The target is a TED_complement domain-containing protein from Platyhelminthes.

Target sequence: MGALSNLLYAMGNLEFSDSQRQASLALEYLCRTYPLVDEVVSESMGPVLHEEFIKNPDSHYLQMTPLQADILVSNKVNYTGGGWFTCFHQ

Starting minibinder sequence: SEAAKKIIRFLLGDEDDPDEGIIGALALAKAVQLVLENPDDSLEELYKKIKKEYEKFKKEFGVEFDEEIDKEIDSAIKLFMKDMYKRKKKKLNQ

A model of the two together, with the target as the first chain:
Amino acid sequence: MGALSNLLYAMGNLEFSDSQRQASLALEYLCRTYPLVDEVVSESMGPVLHEEFIKNPDSHYLQMTPLQADILVSNKVNYTGGGWFTCFHQ
Amino acid sequence: SEAAKKIIRFLLGDEDDPDEGIIGALALAKAVQLVLENPDDSLEELYKKIKKEYEKFKKEFGVEFDEEIDKEIDSAIKLFMKDMYKRKKKKLNQ
């Protein structure tokens, strides 16, 4: 899986909210710009989370439930948790 | 358009090297941050900044890409940043 799967994983990583924010803002732009990307993301996260994400991309992750986070993390992305955090907090 | 196809292929493609997907995702997210945090930067200034961050990510992960792959990733990131820059300008004009 490419960059899209890694962005979804990062958005679901409840441990690092700054990383969630950056992934959410990038994903929202991609979904609004490229309908094919929006289709893939919507299928991956389900309609409820997708609506929350599109409606409030800069805030929805602050209230994300563990179940929602698990949906994003389980989308078969490469594991990058620690590396992702390090790259964004410097 | 051809630019849109390249960006979509980069986002949805199955890379043989998983590091391409990881580095690509980090660079895309950083591009968002740079555009938002530097409202007065020109596109050329933003390109310079994202190039530095891309090289930093590769160094931090200990990754080297073939010249062809490196050029393709750099090109896709810049196209993404350009599109985002244009979107930001349209909002300011409304």

Every structure and binding outcome here comes from prediction, and none from measurement.

Does swapping the binder's leucine 12 to glycine cost any predicted binding? Yes, binding is lost. In helix 1, Leu12 rests against the target's Leu4, Leu36 and Val40, while the variant has no reliable pose. Removing the side chain probably leaves that hydrophobic patch uncovered.

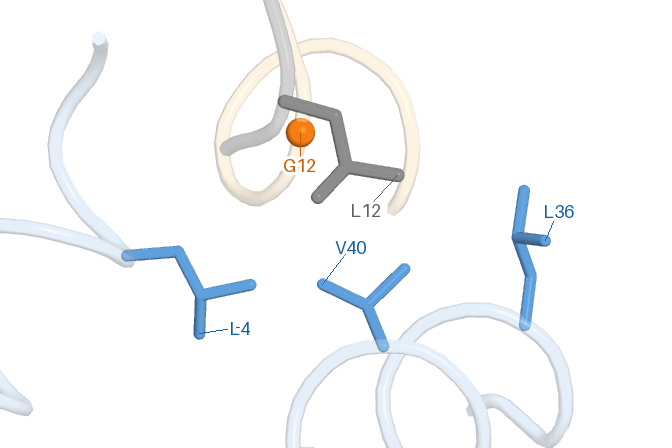
Leucine 12 to glycine beside Leu4, Leu36 and Val40, with the old side chain gray, the new one orange and target residues blue. Only one of the repeated predictions is pictured each time, with dashes for its possible hydrogen bonds; only those that persist from model to model count as bonds in the text.

Is arginine 87 to methionine a predicted improvement or regression? Neither; it performs on par. In helix 4, Arg87 forms a salt bridge with the target's Glu28 and touches Tyr29, but lies near the like-charged Arg32. Methionine meets Thr33 instead. Losing an attraction and a repulsion together may even out.

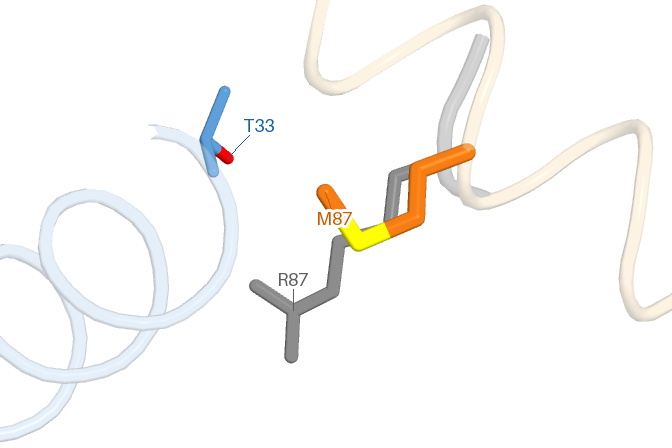
Arginine 87 to methionine, with the target's Thr33.

Would leucine 12 to phenylalanine be preferred for engaging the target? No; neither version is predicted to bind better. The ring keeps leucine's partners and reaches the target's Val77 and Tyr79. However, the pose shifts, trading contacts elsewhere, including that between the binder's Leu11 and the target's Leu30, which may offset the extra reach.

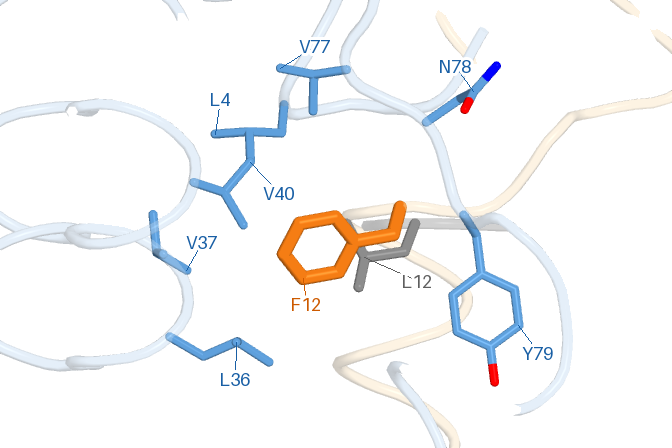
Leucine 12 to phenylalanine among the target's Leu4, Leu36, Val40, Val77 and Tyr79.

What is the expected affinity change for leucine 26 to phenylalanine? None to speak of. Both side chains sit in helix 2 against the target's Trp84, Cys87 and Phe88, suggesting that leucine already covers this nonpolar surface adequately.

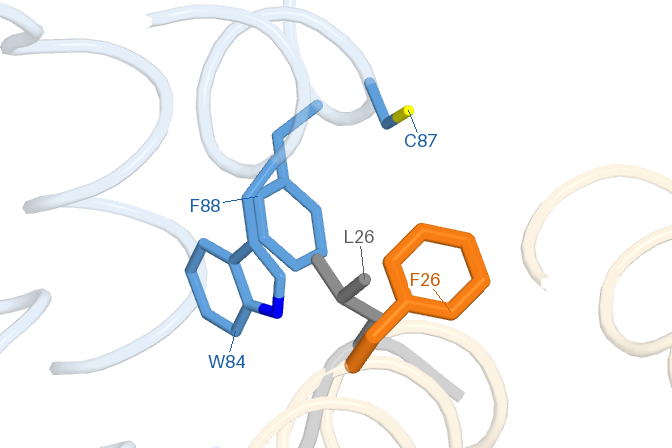
Leucine 26 to phenylalanine, with the target's Trp84, Cys87 and Phe88.

Does glycine 21 to alanine cost anything in modelled binding? Yes, binding weakens. In helix 2, Gly21 grazes the target's Gly2, Ala3 and Asn6, and with alanine the binder cannot be placed with confidence. The approach may be too close for even a methyl group.

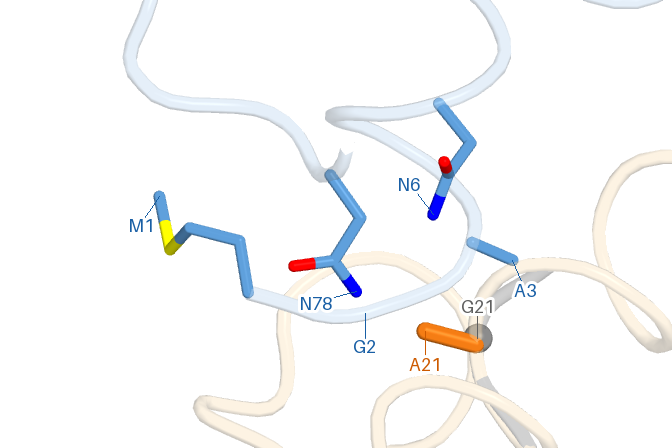
Glycine 21 to alanine near the target's Gly2, Ala3 and Asn6.

For predicted binding, is leucine 36 to arginine a step forward or back? A step forward, and this variant becomes the parent sequence. The binder's Leu36, in helix 2, only brushes the target's Leu25. Arginine lies near the target's Arg21, a normally repulsive pairing, so the contacts do not explain the gain.

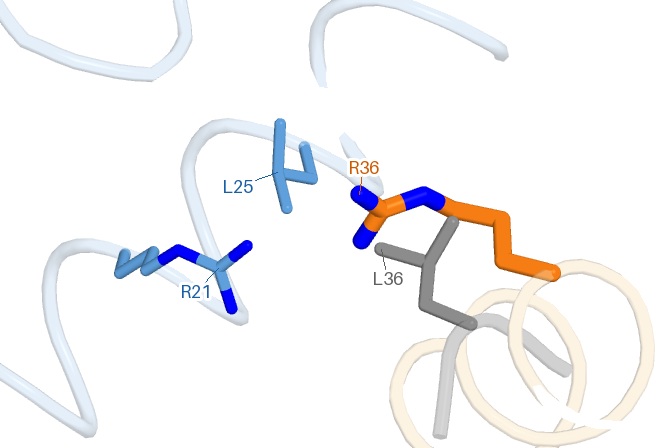
Leucine 36 to arginine, with the target's Arg21 and Leu25.

Would arginine 36 to phenylalanine be preferred over the parent sequence? No, the parent is predicted to bind far better. The swap removes the positive charge near the target's Arg21, yet leaves no dependable pose. Since leucine also trails arginine, this position may suit a flexible, polar side chain better than a hydrophobic one.

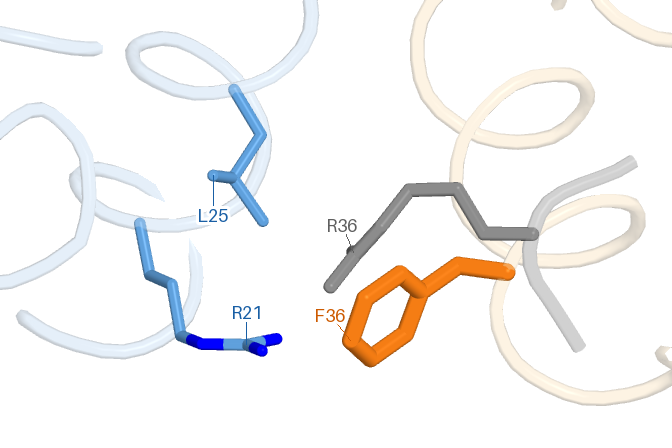
Arginine 36 to phenylalanine, with the target's Arg21 and Leu25.

How is affinity expected to change with aspartate 83 to tryptophan? It falls sharply. In the parent sequence, this helix 4 aspartate lightly touches the target's Tyr29, Thr33 and Tyr34. The variant finds no convincing placement, perhaps because the bulky indole cannot fit there.

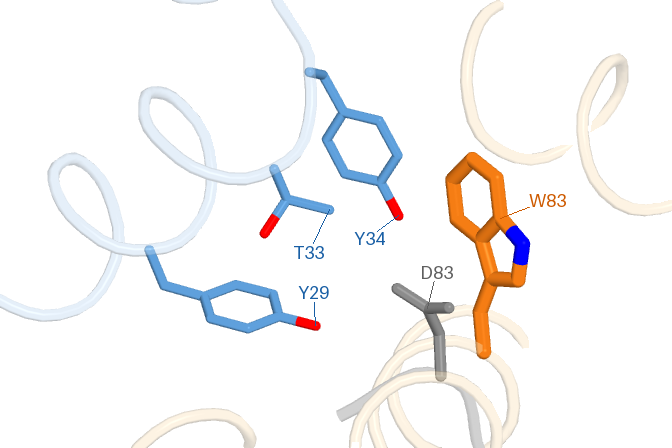
Aspartate 83 to tryptophan beside the target's Tyr29, Thr33 and Tyr34.

Is there a predicted cost to swapping isoleucine 8 to valine? No cost; binding holds. Either residue leans from helix 1 onto the target's Tyr34, so isoleucine's extra carbon seems dispensable.

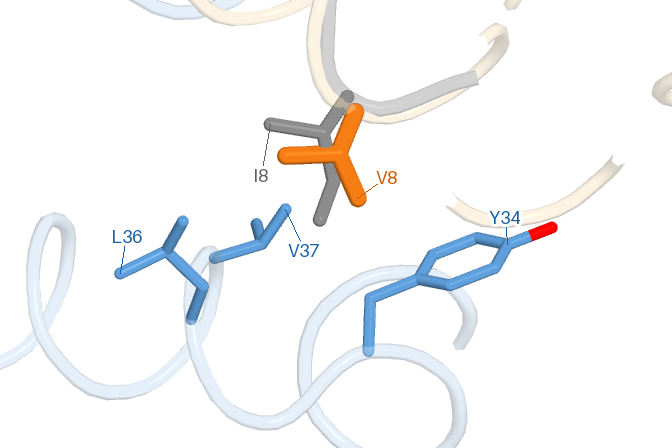
Isoleucine 8 to valine, with the target's Tyr34, Leu36 and Val37.

Is glycine 13 to glutamate an improvement or a regression in modelled binding? An improvement, and it is carried forward. Gly13, in the loop after helix 1, makes a backbone hydrogen bond with the target's Met1, whereas glutamate only skims Met1 and Gly2. The binder's Asp14 now bonds to Met1's backbone, and its Leu12 loses the target's Leu36. The benefit may come from a rearranged loop more than from the new side chain's contacts.

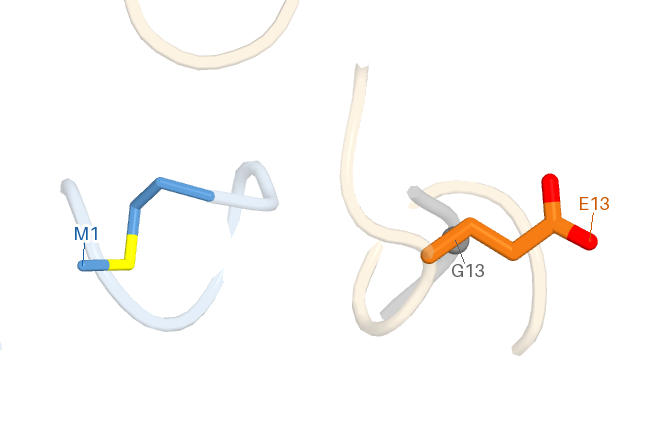
Glycine 13 to glutamate, with the target's Met1.

Would phenylalanine 10 to tyrosine be the better choice for engaging the target? No, the parent sequence is strongly favored in the prediction. Phe10, in helix 1, makes only glancing contact with the target's Ala3, yet adding a hydroxyl leaves the pose uncertain. So light a contact does not account for the loss.

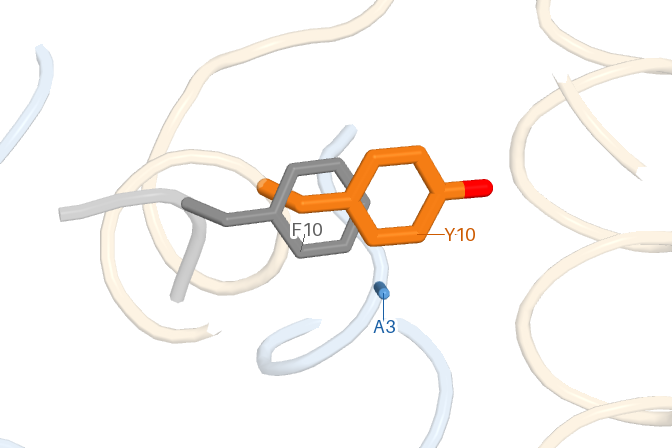
Phenylalanine 10 to tyrosine, with the target's Ala3.

What affinity change is expected from phenylalanine 80 to tyrosine? A large decrease. From helix 4, Phe80 presses against the target's Tyr29 and Leu30; tyrosine gives up both and just grazes Tyr34. The hydroxyl probably suits this nonpolar spot poorly. A new salt bridge between the binder's Arg36 and the target's Glu28 does not make up the difference.

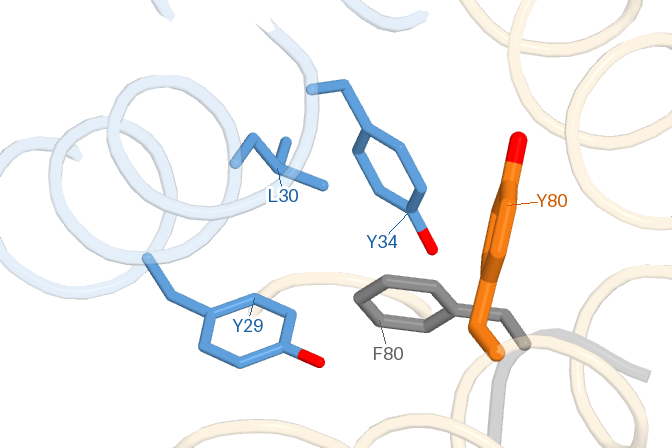
Phenylalanine 80 to tyrosine among the target's Tyr29, Leu30 and Tyr34.

Does leucine 11 to valine give up any predicted binding? No, it gains binding and joins the parent sequence. In helix 1, Leu11 makes backbone hydrogen bonds with the target's Ala3 and Leu4 and touches Leu30. Valine drops the Ala3 bond, keeps the rest and adds packing against Leu4 and Val37. Nearby, the binder's Leu12 trades the target's Leu4 for Val37, and its Glu15 replaces Asp14 in bonding to Met1. The shorter, branched side chain may let the helix seat more snugly.

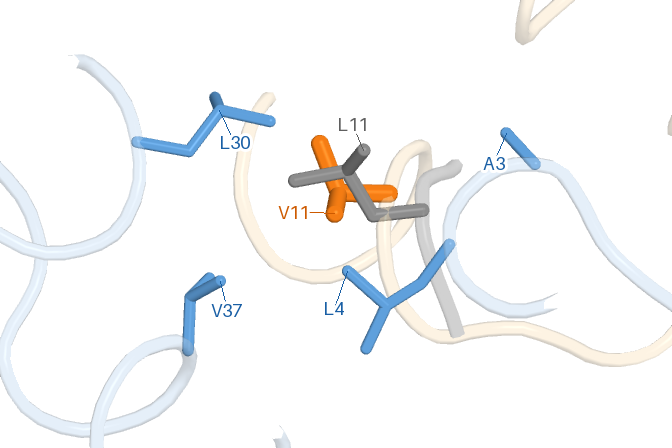
Leucine 11 to valine among the target's Ala3, Leu4, Leu30 and Val37.

Does alanine 4 to glutamate improve or worsen computed binding? Neither; it stays level, and alanine is kept. Both residues touch the target's Tyr34 from helix 1, and the added charge finds no evident partner.

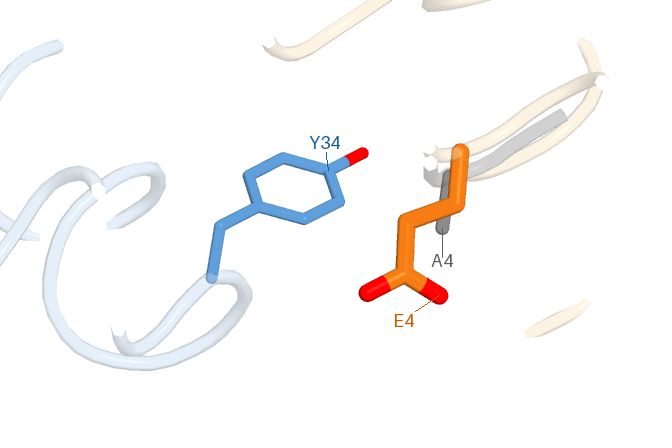
Alanine 4 to glutamate, with the target's Tyr34.

Would alanine 25 to phenylalanine be favored over the parent sequence? No, the parent is expected to bind much better. Ala25, in helix 2, nestles among the target's Ala3, Asn6, Leu7 and Trp84, while the variant yields no trustworthy pose. A space that fits a methyl group probably cannot take a ring.

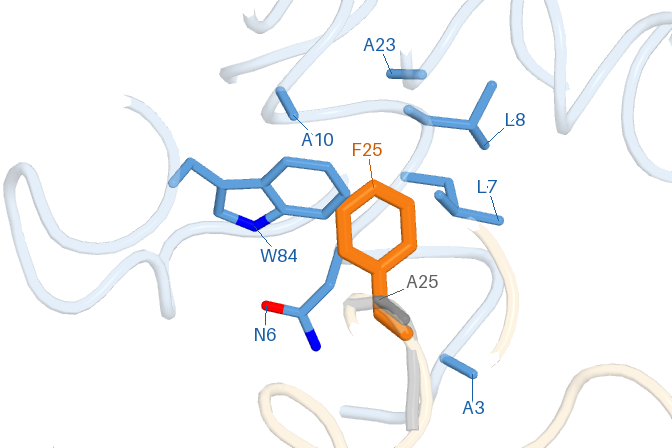
Alanine 25 to phenylalanine among the target's Ala3, Asn6, Leu7 and Trp84.

What is the expected affinity change for alanine 4 to arginine? Little or none, so alanine stays. Arginine keeps the contact with the target's Tyr34 and adds a hydrogen bond to the backbone of Thr33, while the binder's Phe80 also reaches Tyr34. With either charge tolerated, position 4 seems to have little influence.

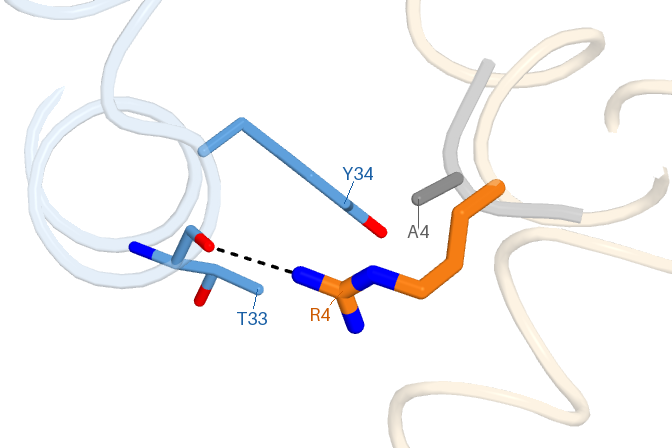
Alanine 4 to arginine, with the target's Thr33 and Tyr34.

The best design combines leucine 36 to arginine, glycine 13 to glutamate and leucine 11 to valine. It is predicted to bind far better than the starting design, with a confidently modelled interface.

Final sequence: SEAAKKIIRFVLEDEDDPDEGIIGALALAKAVQLVRENPDDSLEELYKKIKKEYEKFKKEFGVEFDEEIDKEIDSAIKLFMKDMYKRKKKKLNQ

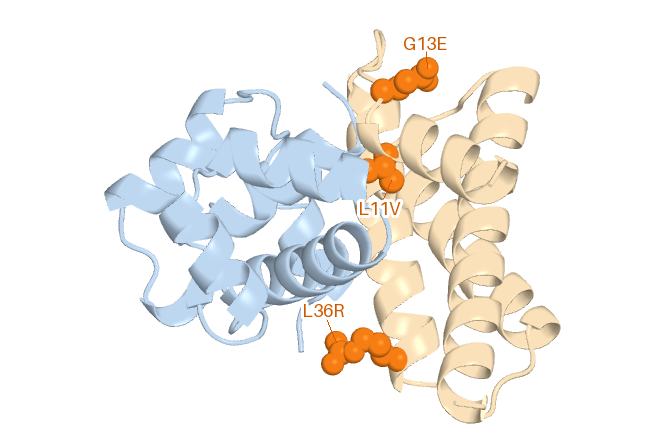
The final complex, with the target pale blue, the binder pale orange and side chains that differ from the start as orange spheres.

The predictions favor a largely hydrophobic interface with closely matched side-chain sizes. In the binder's helix 1, they favor valine at 11 against the target's Leu4, Leu30 and Val37, and a sizeable nonpolar residue at 12 near Val40. In helix 2, positions 21 and 25 do best kept small, as glycine and alanine, beside the target's Asn6, while leucine or phenylalanine at 26 covers Trp84 and Cys87. In helix 4, the binder's Phe80 lies against the target's Tyr29 and Leu30, and its Asp83 hydrogen bonds to Tyr34 in the final model.

Glutamate at binder position 13 and arginine at 36 are also favored, though for less clear reasons, while positions 4, 8 and 87 tolerate the swaps tried. The predictions argue against removing the side chain at 12, adding bulk at 21, 25 or 83, placing phenylalanine at 36, or adding a hydroxyl to the phenylalanines at 10 and 80.